The starting design was a 115-residue nanobody (VHH) that sat against strands and an adjoining loop of a TOBE domain-containing protein from an unclassified Sulfurimonas. All structures and binding effects described here were predicted by computation, not measured in a laboratory.

Target sequence, possibly one domain of the protein: MKISARNQIEAGVLSVNKGAVNAKIALRAPKGTTLSAIITIESVESLDLAVGDVVRAFFKASHVLIATGGMPKISARNKLAGRVEKVIQGAVNTELIIQLESGDLLTSIITNESMAELGIGLGSDVIAIVKASDVMIAK

Starting nanobody sequence: QVQLQESGGGLVQPGGSLRLSCAASGSFFGAGFVGWYRQPPGKQREWVATIWSKKYIAYADSVKGRFAISRDNAKNTVYLQMNDLKPEDTAVYYCNAAKDDGDSWGQGTQVTVSS

A model of the two together, with the target as the first chain:
Amino acid sequence: MKISARNQIEAGVLSVNKGAVNAKIALRAPKGTTLSAIITIESVESLDLAVGDVVRAFFKASHVLIATGGMPKISARNKLAGRVEKVIQGAVNTELIIQLESGDLLTSIITNESMAELGIGLGSDVIAIVKASDVMIAK
Amino acid sequence: QVQLQESGGGLVQPGGSLRLSCAASGSFFGAGFVGWYRQPPGKQREWVATIWSKKYIAYADSVKGRFAISRDNAKNTVYLQMNDLKPEDTAVYYCNAAKDDGDSWGQGTQVTVSS
Repeated sequence: MKISARNQIEAGVLSVNKGAVNAKIALRAPKGTTLSAIITIESVESLDLAVGDVVRAFFKASHVLIATGGMPKISARNKLAGRVEKVIQGAVNTELIIQLESGDLLTSIITNESMAELGIGLGSDVIAIVKASDVMIAK
Repeated sequence: QVQLQESGGGLVQPGGSLRLSCAASGSFFGAGFVGWYRQPPGKQREWVATIWSKKYIAYADSVKGRFAISRDNAKNTVYLQMNDLKPEDTAVYYCNAAKDDGDSWGQGTQVTVSS
């Protein structure tokens, strides 16, 4: 499957917690990262999603926010500590490859301005932030 | 709460083999995510291998081709077969079982690879 999302992670479904309109899905990446996804009940039903399923979680690199200076108090459910492993600088934007504490990898794309303001580069300790509603699931 | 017990560690010469076992209480492994981790002397704990529902297995690059993870649902046990062991494989090996509300860890088993 070829999808433009830079982050595509094969993961196991740990839980499916249905609410009235949406469900919270807990996912476990191979090296131990836990991700939350929030999808509609209709999606849970159409995918026949169940605990124990192996799925693909995906999200855009532009939806991965980067913070420094410790764990931020923010409403996003996925706050993942890691270290900048690779920096690919472009004209306006920079692509960051983040190695999470587990060893799982994420890609983020931020502006060069944000890169400078945050004072980050190769080897920096960062928090990767992903909203659960930005995590898509394919079965 | 799942209780995990590792076994099978020991002293082995370089090039040798060991098989580690991780036994769990209950029927956890039927639906569970199970991983092996190791903590080398003076270093942080690192991921080694993961097994899921028999259909998904992943390895750290440093052990690919030498280690094999497997599971026996009847015995509620996950194994790590370690071949062609190197001094760098010396560590305490931990079994981890993942659940929605947290992880269970075993007590660890020492593997020492020394000539």

Residues are numbered sequentially along each chain, and every mutation was in the binder. Binder Y37, W47 and T50 hydrogen-bonded to the backbone of the target loop at P30 and K31. Target R28 formed a salt bridge with D103, a hydrogen bond with N96 and a packing contact with A98, all in the binder's CDR3. In CDR1, F33 lay against target R28, A29 and P30. In CDR2, W52 and Y56 together covered target E10, G12 and V54. Binder D100 hydrogen-bonded to target S15.

Step 1 changed S to G at position 53 and A to F at position 58, both in CDR2, and computed binding went up sharply. Position 53 lost a faint contact with target G52, while F58 packed against target P30, which alanine had only grazed. Binder W52 and D100 also gained contacts, although W47 lost its packing with P30. An aromatic ring suits the nonpolar ring of proline, but the two mutations were not separated. Both were carried forward.

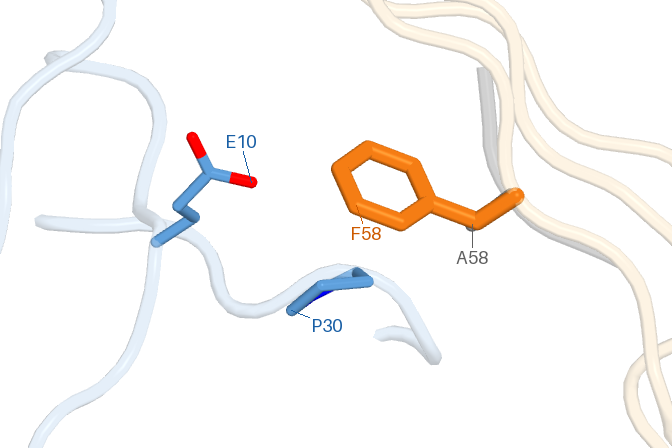
A to F at position 58 near target E10 and P30, with the old side chain gray, the new one orange and target residues blue. These views use one predicted model apiece and draw its polar contacts as dashes; the description keeps to bonds found in a majority of the models.

Step 2 combined F to H at position 33 with K to N at position 99, and was computed to be strongly unfavorable. Binder F33 had by then settled over target G12, V13, L14 and G52, whereas histidine lay against target R28. Position 99, in CDR3, only brushed target L14 with either residue, but neighboring D100 lost its hydrogen bond to target S15. Uncovering the nonpolar patch may have contributed. Neither mutation was kept.

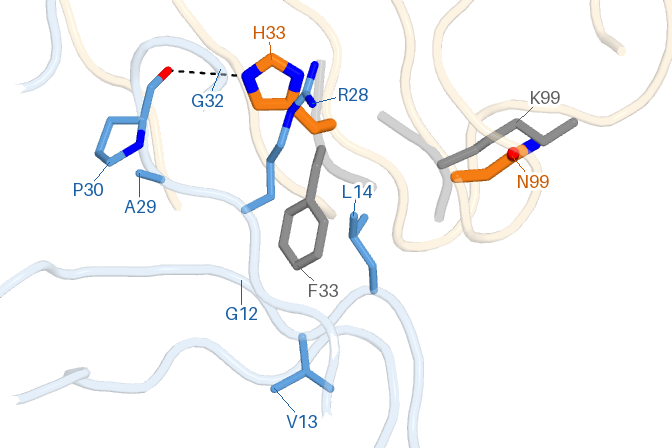
F to H at position 33 and K to N at position 99, with target residues including G12, V13, L14 and R28.

Step 3, A to V at position 98 with D to N at position 100, was predicted to diminish binding greatly. Alanine had rested on target R28, but valine met target L14 instead. Asparagine gave up the hydrogen bond to target S15 and the packing on S15 and A26. The branched valine may have displaced CDR3, although either mutation could have been responsible. The pair was discarded.

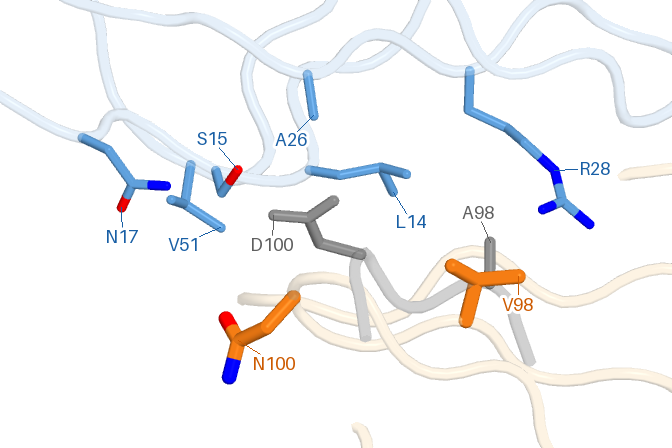
A to V at position 98 and D to N at position 100, with target residues including L14, S15, A26 and R28.

In step 4, F to L at position 58 came with D to W at position 103, and computed binding went down steeply. The complex could no longer be modelled reliably, so the new contacts were unknown. The mutations removed both the ring on target P30 and the negative charge paired with target R28, either of which might have mattered. The design from step 1 remained the best so far.

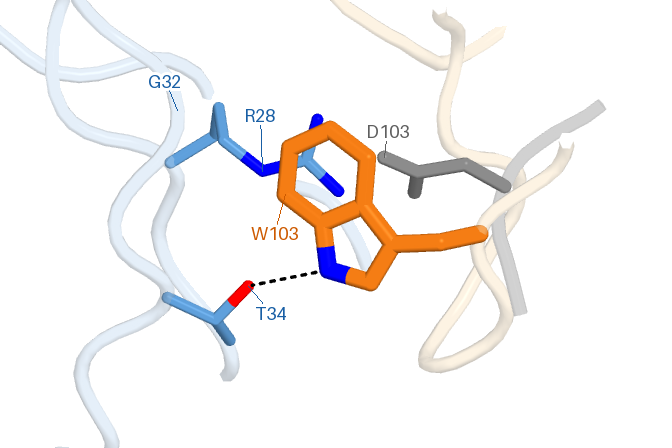
D to W at position 103, with target R28, G32 and T34.

Step 5 introduced G to P at position 32 and W to I at position 52, and was predicted to boost binding. Glycine had made no lasting contact, whereas proline brought CDR1 against the hydrophobic target residues L14 and V51. Tryptophan had spread from target E10 and A11 to R28 through P30, while the smaller isoleucine sat compactly on target G12, G52 and V54. Binder W47 and T50 also gained packing with target P30, suggesting a closer overall fit. Both mutations were retained, with their separate shares unknown.

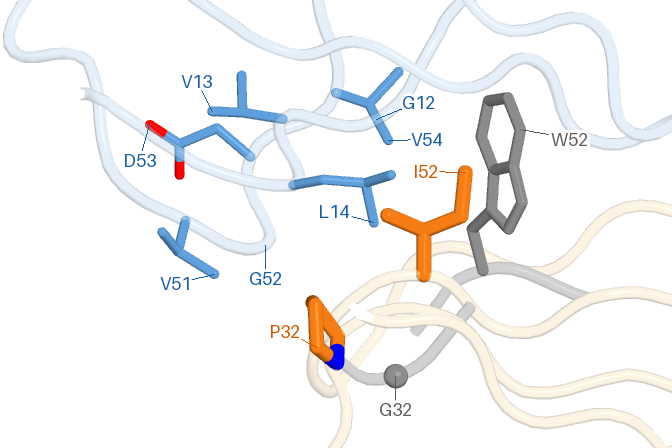
G to P at position 32 and W to I at position 52, with target residues including G12, L14, V51, G52 and V54.

Step 6, F to H at position 33 alone, was computed to be favorable. Histidine kept the contacts with target L14 and R28 and exchanged packing on target P30 for a hydrogen bond to the backbone of target A29, which a phenyl ring cannot form. The contrast with step 2 may reflect the new neighbors at binder positions 32 and 52, though that step had also altered position 99. H33 joined the best design so far.

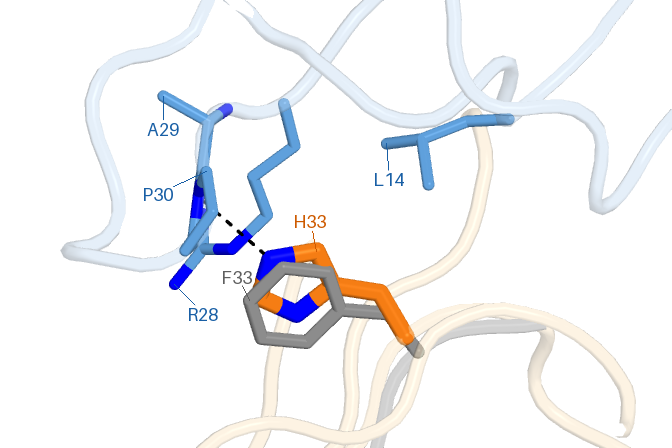
F to H at position 33, with target L14, R28, A29 and P30.

Step 7 changed F to S at position 29 and D to A at position 100, leaving computed binding about the same. Position 29, in CDR1, made no stable contact in either form. Alanine lost the hydrogen bond to target S15 and only skimmed the surface, which suggested that the bond contributed little here. Neither mutation was adopted.

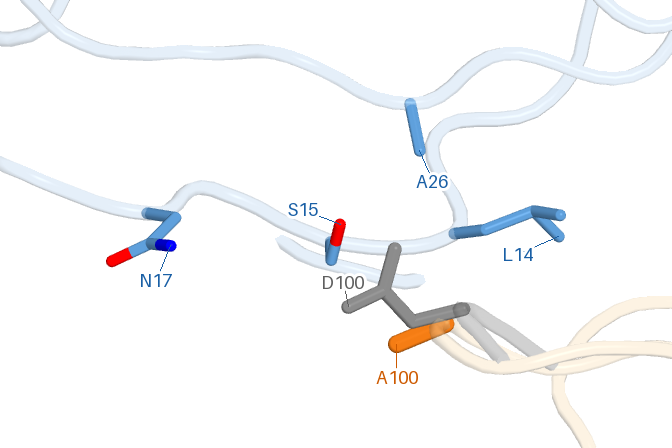
D to A at position 100, with target L14, S15, N17 and A26.

Step 8, Y to N at position 56 with K to N at position 99, was computed to be neutral. Tyrosine had packed against target D53 and V54, and the shorter asparagine still reached V54. Position 99 remained at the fringe of target L14. Neither the ring nor the charge appeared necessary, and the best design so far stood.

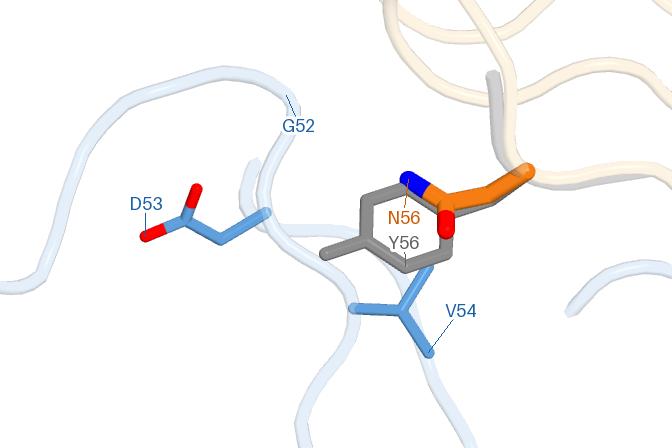
Y to N at position 56, with target G52, D53 and V54.

In step 9, P to K at position 32 was predicted to diminish binding. Lysine kept target V51 and reached target G52 but left L14, and binder H33 lost its hydrogen bond to target A29. A flexible, charged side chain probably suited this hydrophobic spot less well, and the rigid proline may also have helped position its neighbor. Proline stayed.

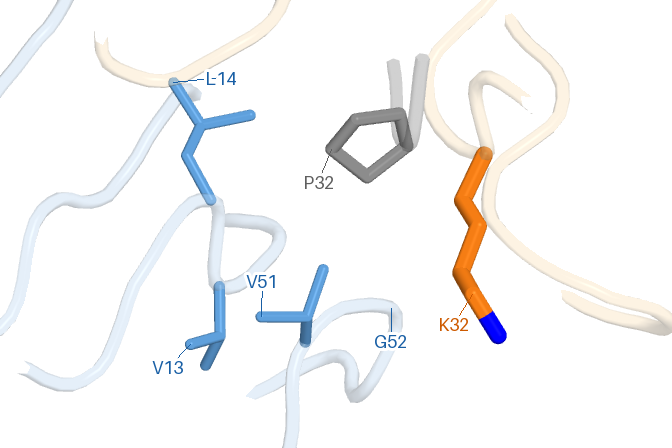
P to K at position 32, with target V13, L14, V51 and G52.

Step 10 paired F to M at position 58 with N to G at position 96, and computed binding went down sharply. The phenyl ring had spanned target E10, P30 and V54, whereas methionine held only P30. Glycine removed a hydrogen bond to target R28, and binder W47 lost its hold on target P30. New contacts by binder P32, H33 and I52 apparently did not compensate. The loss could not be assigned to one mutation, and both were dropped.

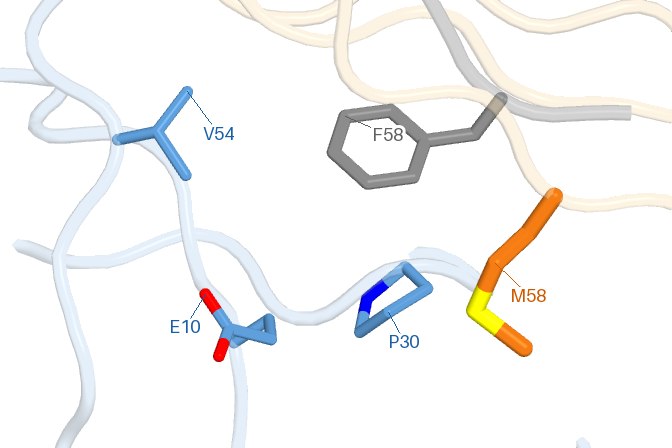
F to M at position 58, with target E10, P30 and V54.

Step 11 made D to A at position 100 on its own, and computed binding was essentially unchanged. The hydrogen bond to target S15 disappeared again. Such a bond may give little net benefit when water can satisfy both partners. Aspartate was retained.

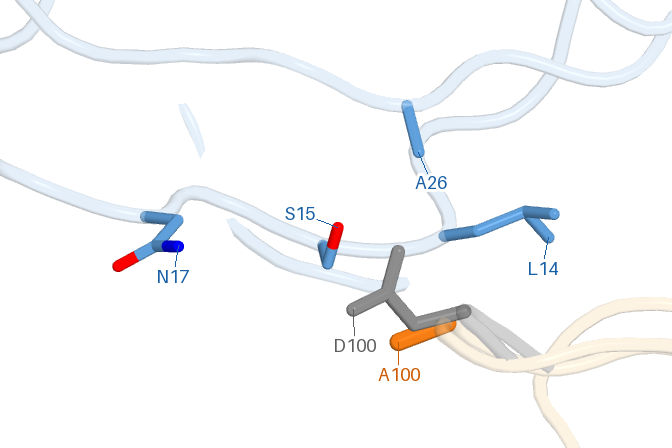
D to A at position 100, beside target L14, S15, N17 and A26.

Step 12, G to N at position 30 with D to A at position 100, was predicted to have little effect. Position 30, in CDR1, had no persistent target contact with either residue, and alanine once more only grazed target L14 and S15. The pair was not carried forward.

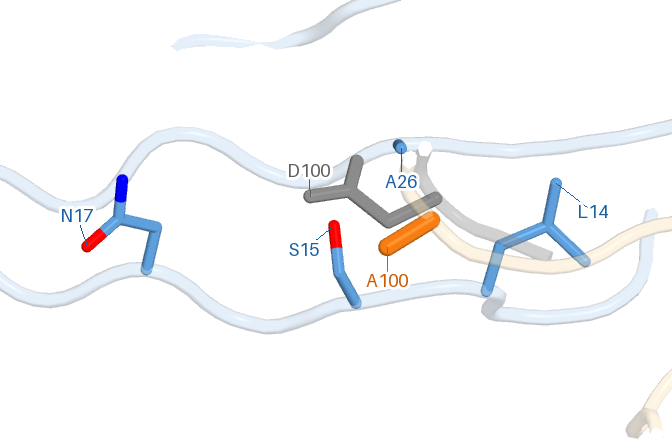
Target L14, S15, N17 and A26 around D to A at position 100.

Step 13, T to L at position 50, was computed to be highly unfavorable. Threonine had both packed against target P30 and hydrogen-bonded to its backbone. With leucine, no dependable placement of the binder emerged. Leucine is larger and lacks a hydroxyl, so it plausibly broke the bond and crowded the loop. It was rejected.

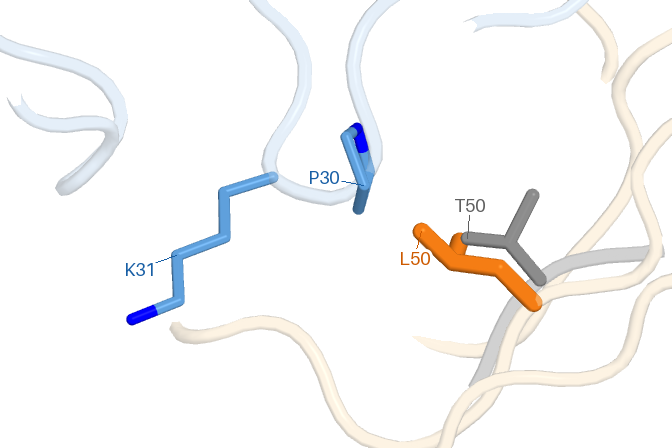
T to L at position 50, with target P30 and K31.

Step 14 combined Y to N at position 56 with D to A at position 100, and computed binding held steady. Packing on target D53 and the hydrogen bond to target S15 were lost together, suggesting that both were peripheral. The best design so far was unchanged.

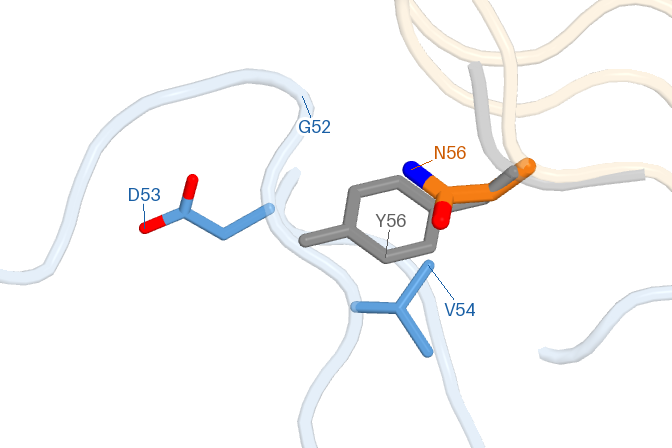
Y to N at position 56, beside target G52, D53 and V54.

In step 15, K to L at position 54 was computed to be neutral. Neither side chain at this CDR2 position engaged the target consistently, so the added hydrophobic surface presumably had nothing to cover. Lysine was kept.

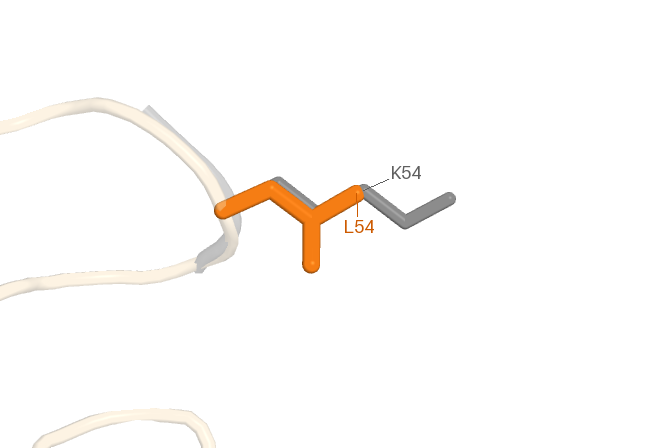
K to L at position 54, with no target residue near enough to be drawn.

Step 16, Y to N at position 56 alone, left computed binding about level. Asparagine again kept target V54 and lost target D53, supporting the inference that the tyrosine ring was dispensable. The mutation was not adopted.

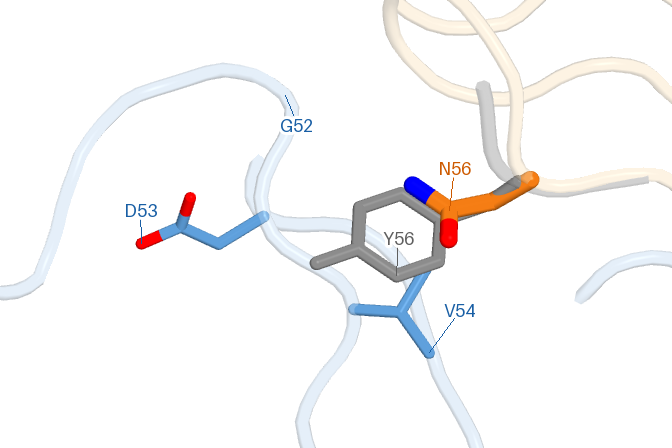
Target G52, D53 and V54 around Y to N at position 56.

Step 17 changed I to F at position 52 and K to R at position 99, and computed binding went down. Phenylalanine kept the contacts of isoleucine and added target V13 and L14, but binder H33 lost its hydrogen bond to target A29. Arginine, like lysine, scarcely reached target L14. The larger ring may have crowded H33, although it was not tested alone. Both mutations were discarded.

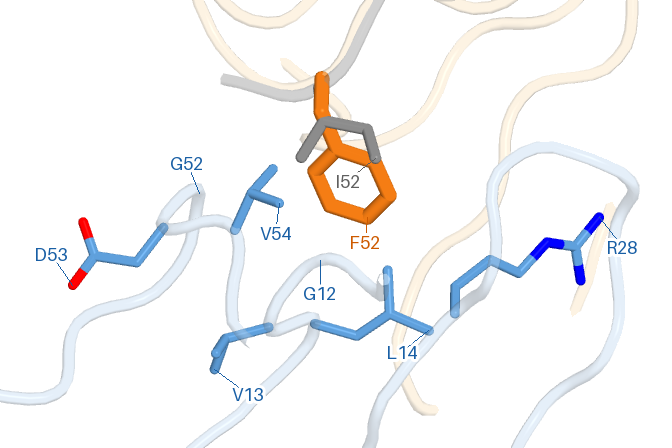
I to F at position 52, with target residues including G12, V13, L14, G52 and V54.

The best design overall came from step 6, and its computed binding was far above that of the start. It carried G to P at position 32, F to H at position 33, W to I at position 52, S to G at position 53 and A to F at position 58, and its interface was predicted with confidence.

Final nanobody sequence: QVQLQESGGGLVQPGGSLRLSCAASGSFFGAPHVGWYRQPPGKQREWVATIIGKKYIFYADSVKGRFAISRDNAKNTVYLQMNDLKPEDTAVYYCNAAKDDGDSWGQGTQVTVSS

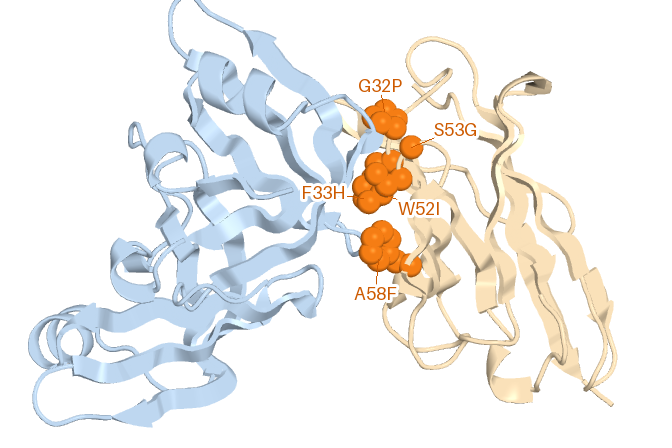
The whole final complex, with the target pale blue, the binder pale orange and side chains that differ from the start as orange spheres.

The predictions favored a binder that held the backbone of target P30 and K31 through Y37, W47 and a small, hydroxyl-bearing T50, with an aromatic F58 alongside. Around target R28, they favored keeping the binder's polar N96, small A98 and acidic D103, though these positions and F58 were only mutated in pairs. The nonpolar patch at target G12, L14, V51, G52 and V54 was best matched by the binder's compact P32 and I52, and in that setting H33 added a hydrogen bond to the target backbone. Binder positions 29, 30, 54 and 56 tolerated the mutations tried, as did 99 for asparagine and 100 for alanine in the final background. The predictions argued against leucine at position 50 and lysine at position 32 and, less directly, against a large aromatic at position 52, loss of the ring at position 58, or disturbance of the side chains around target R28.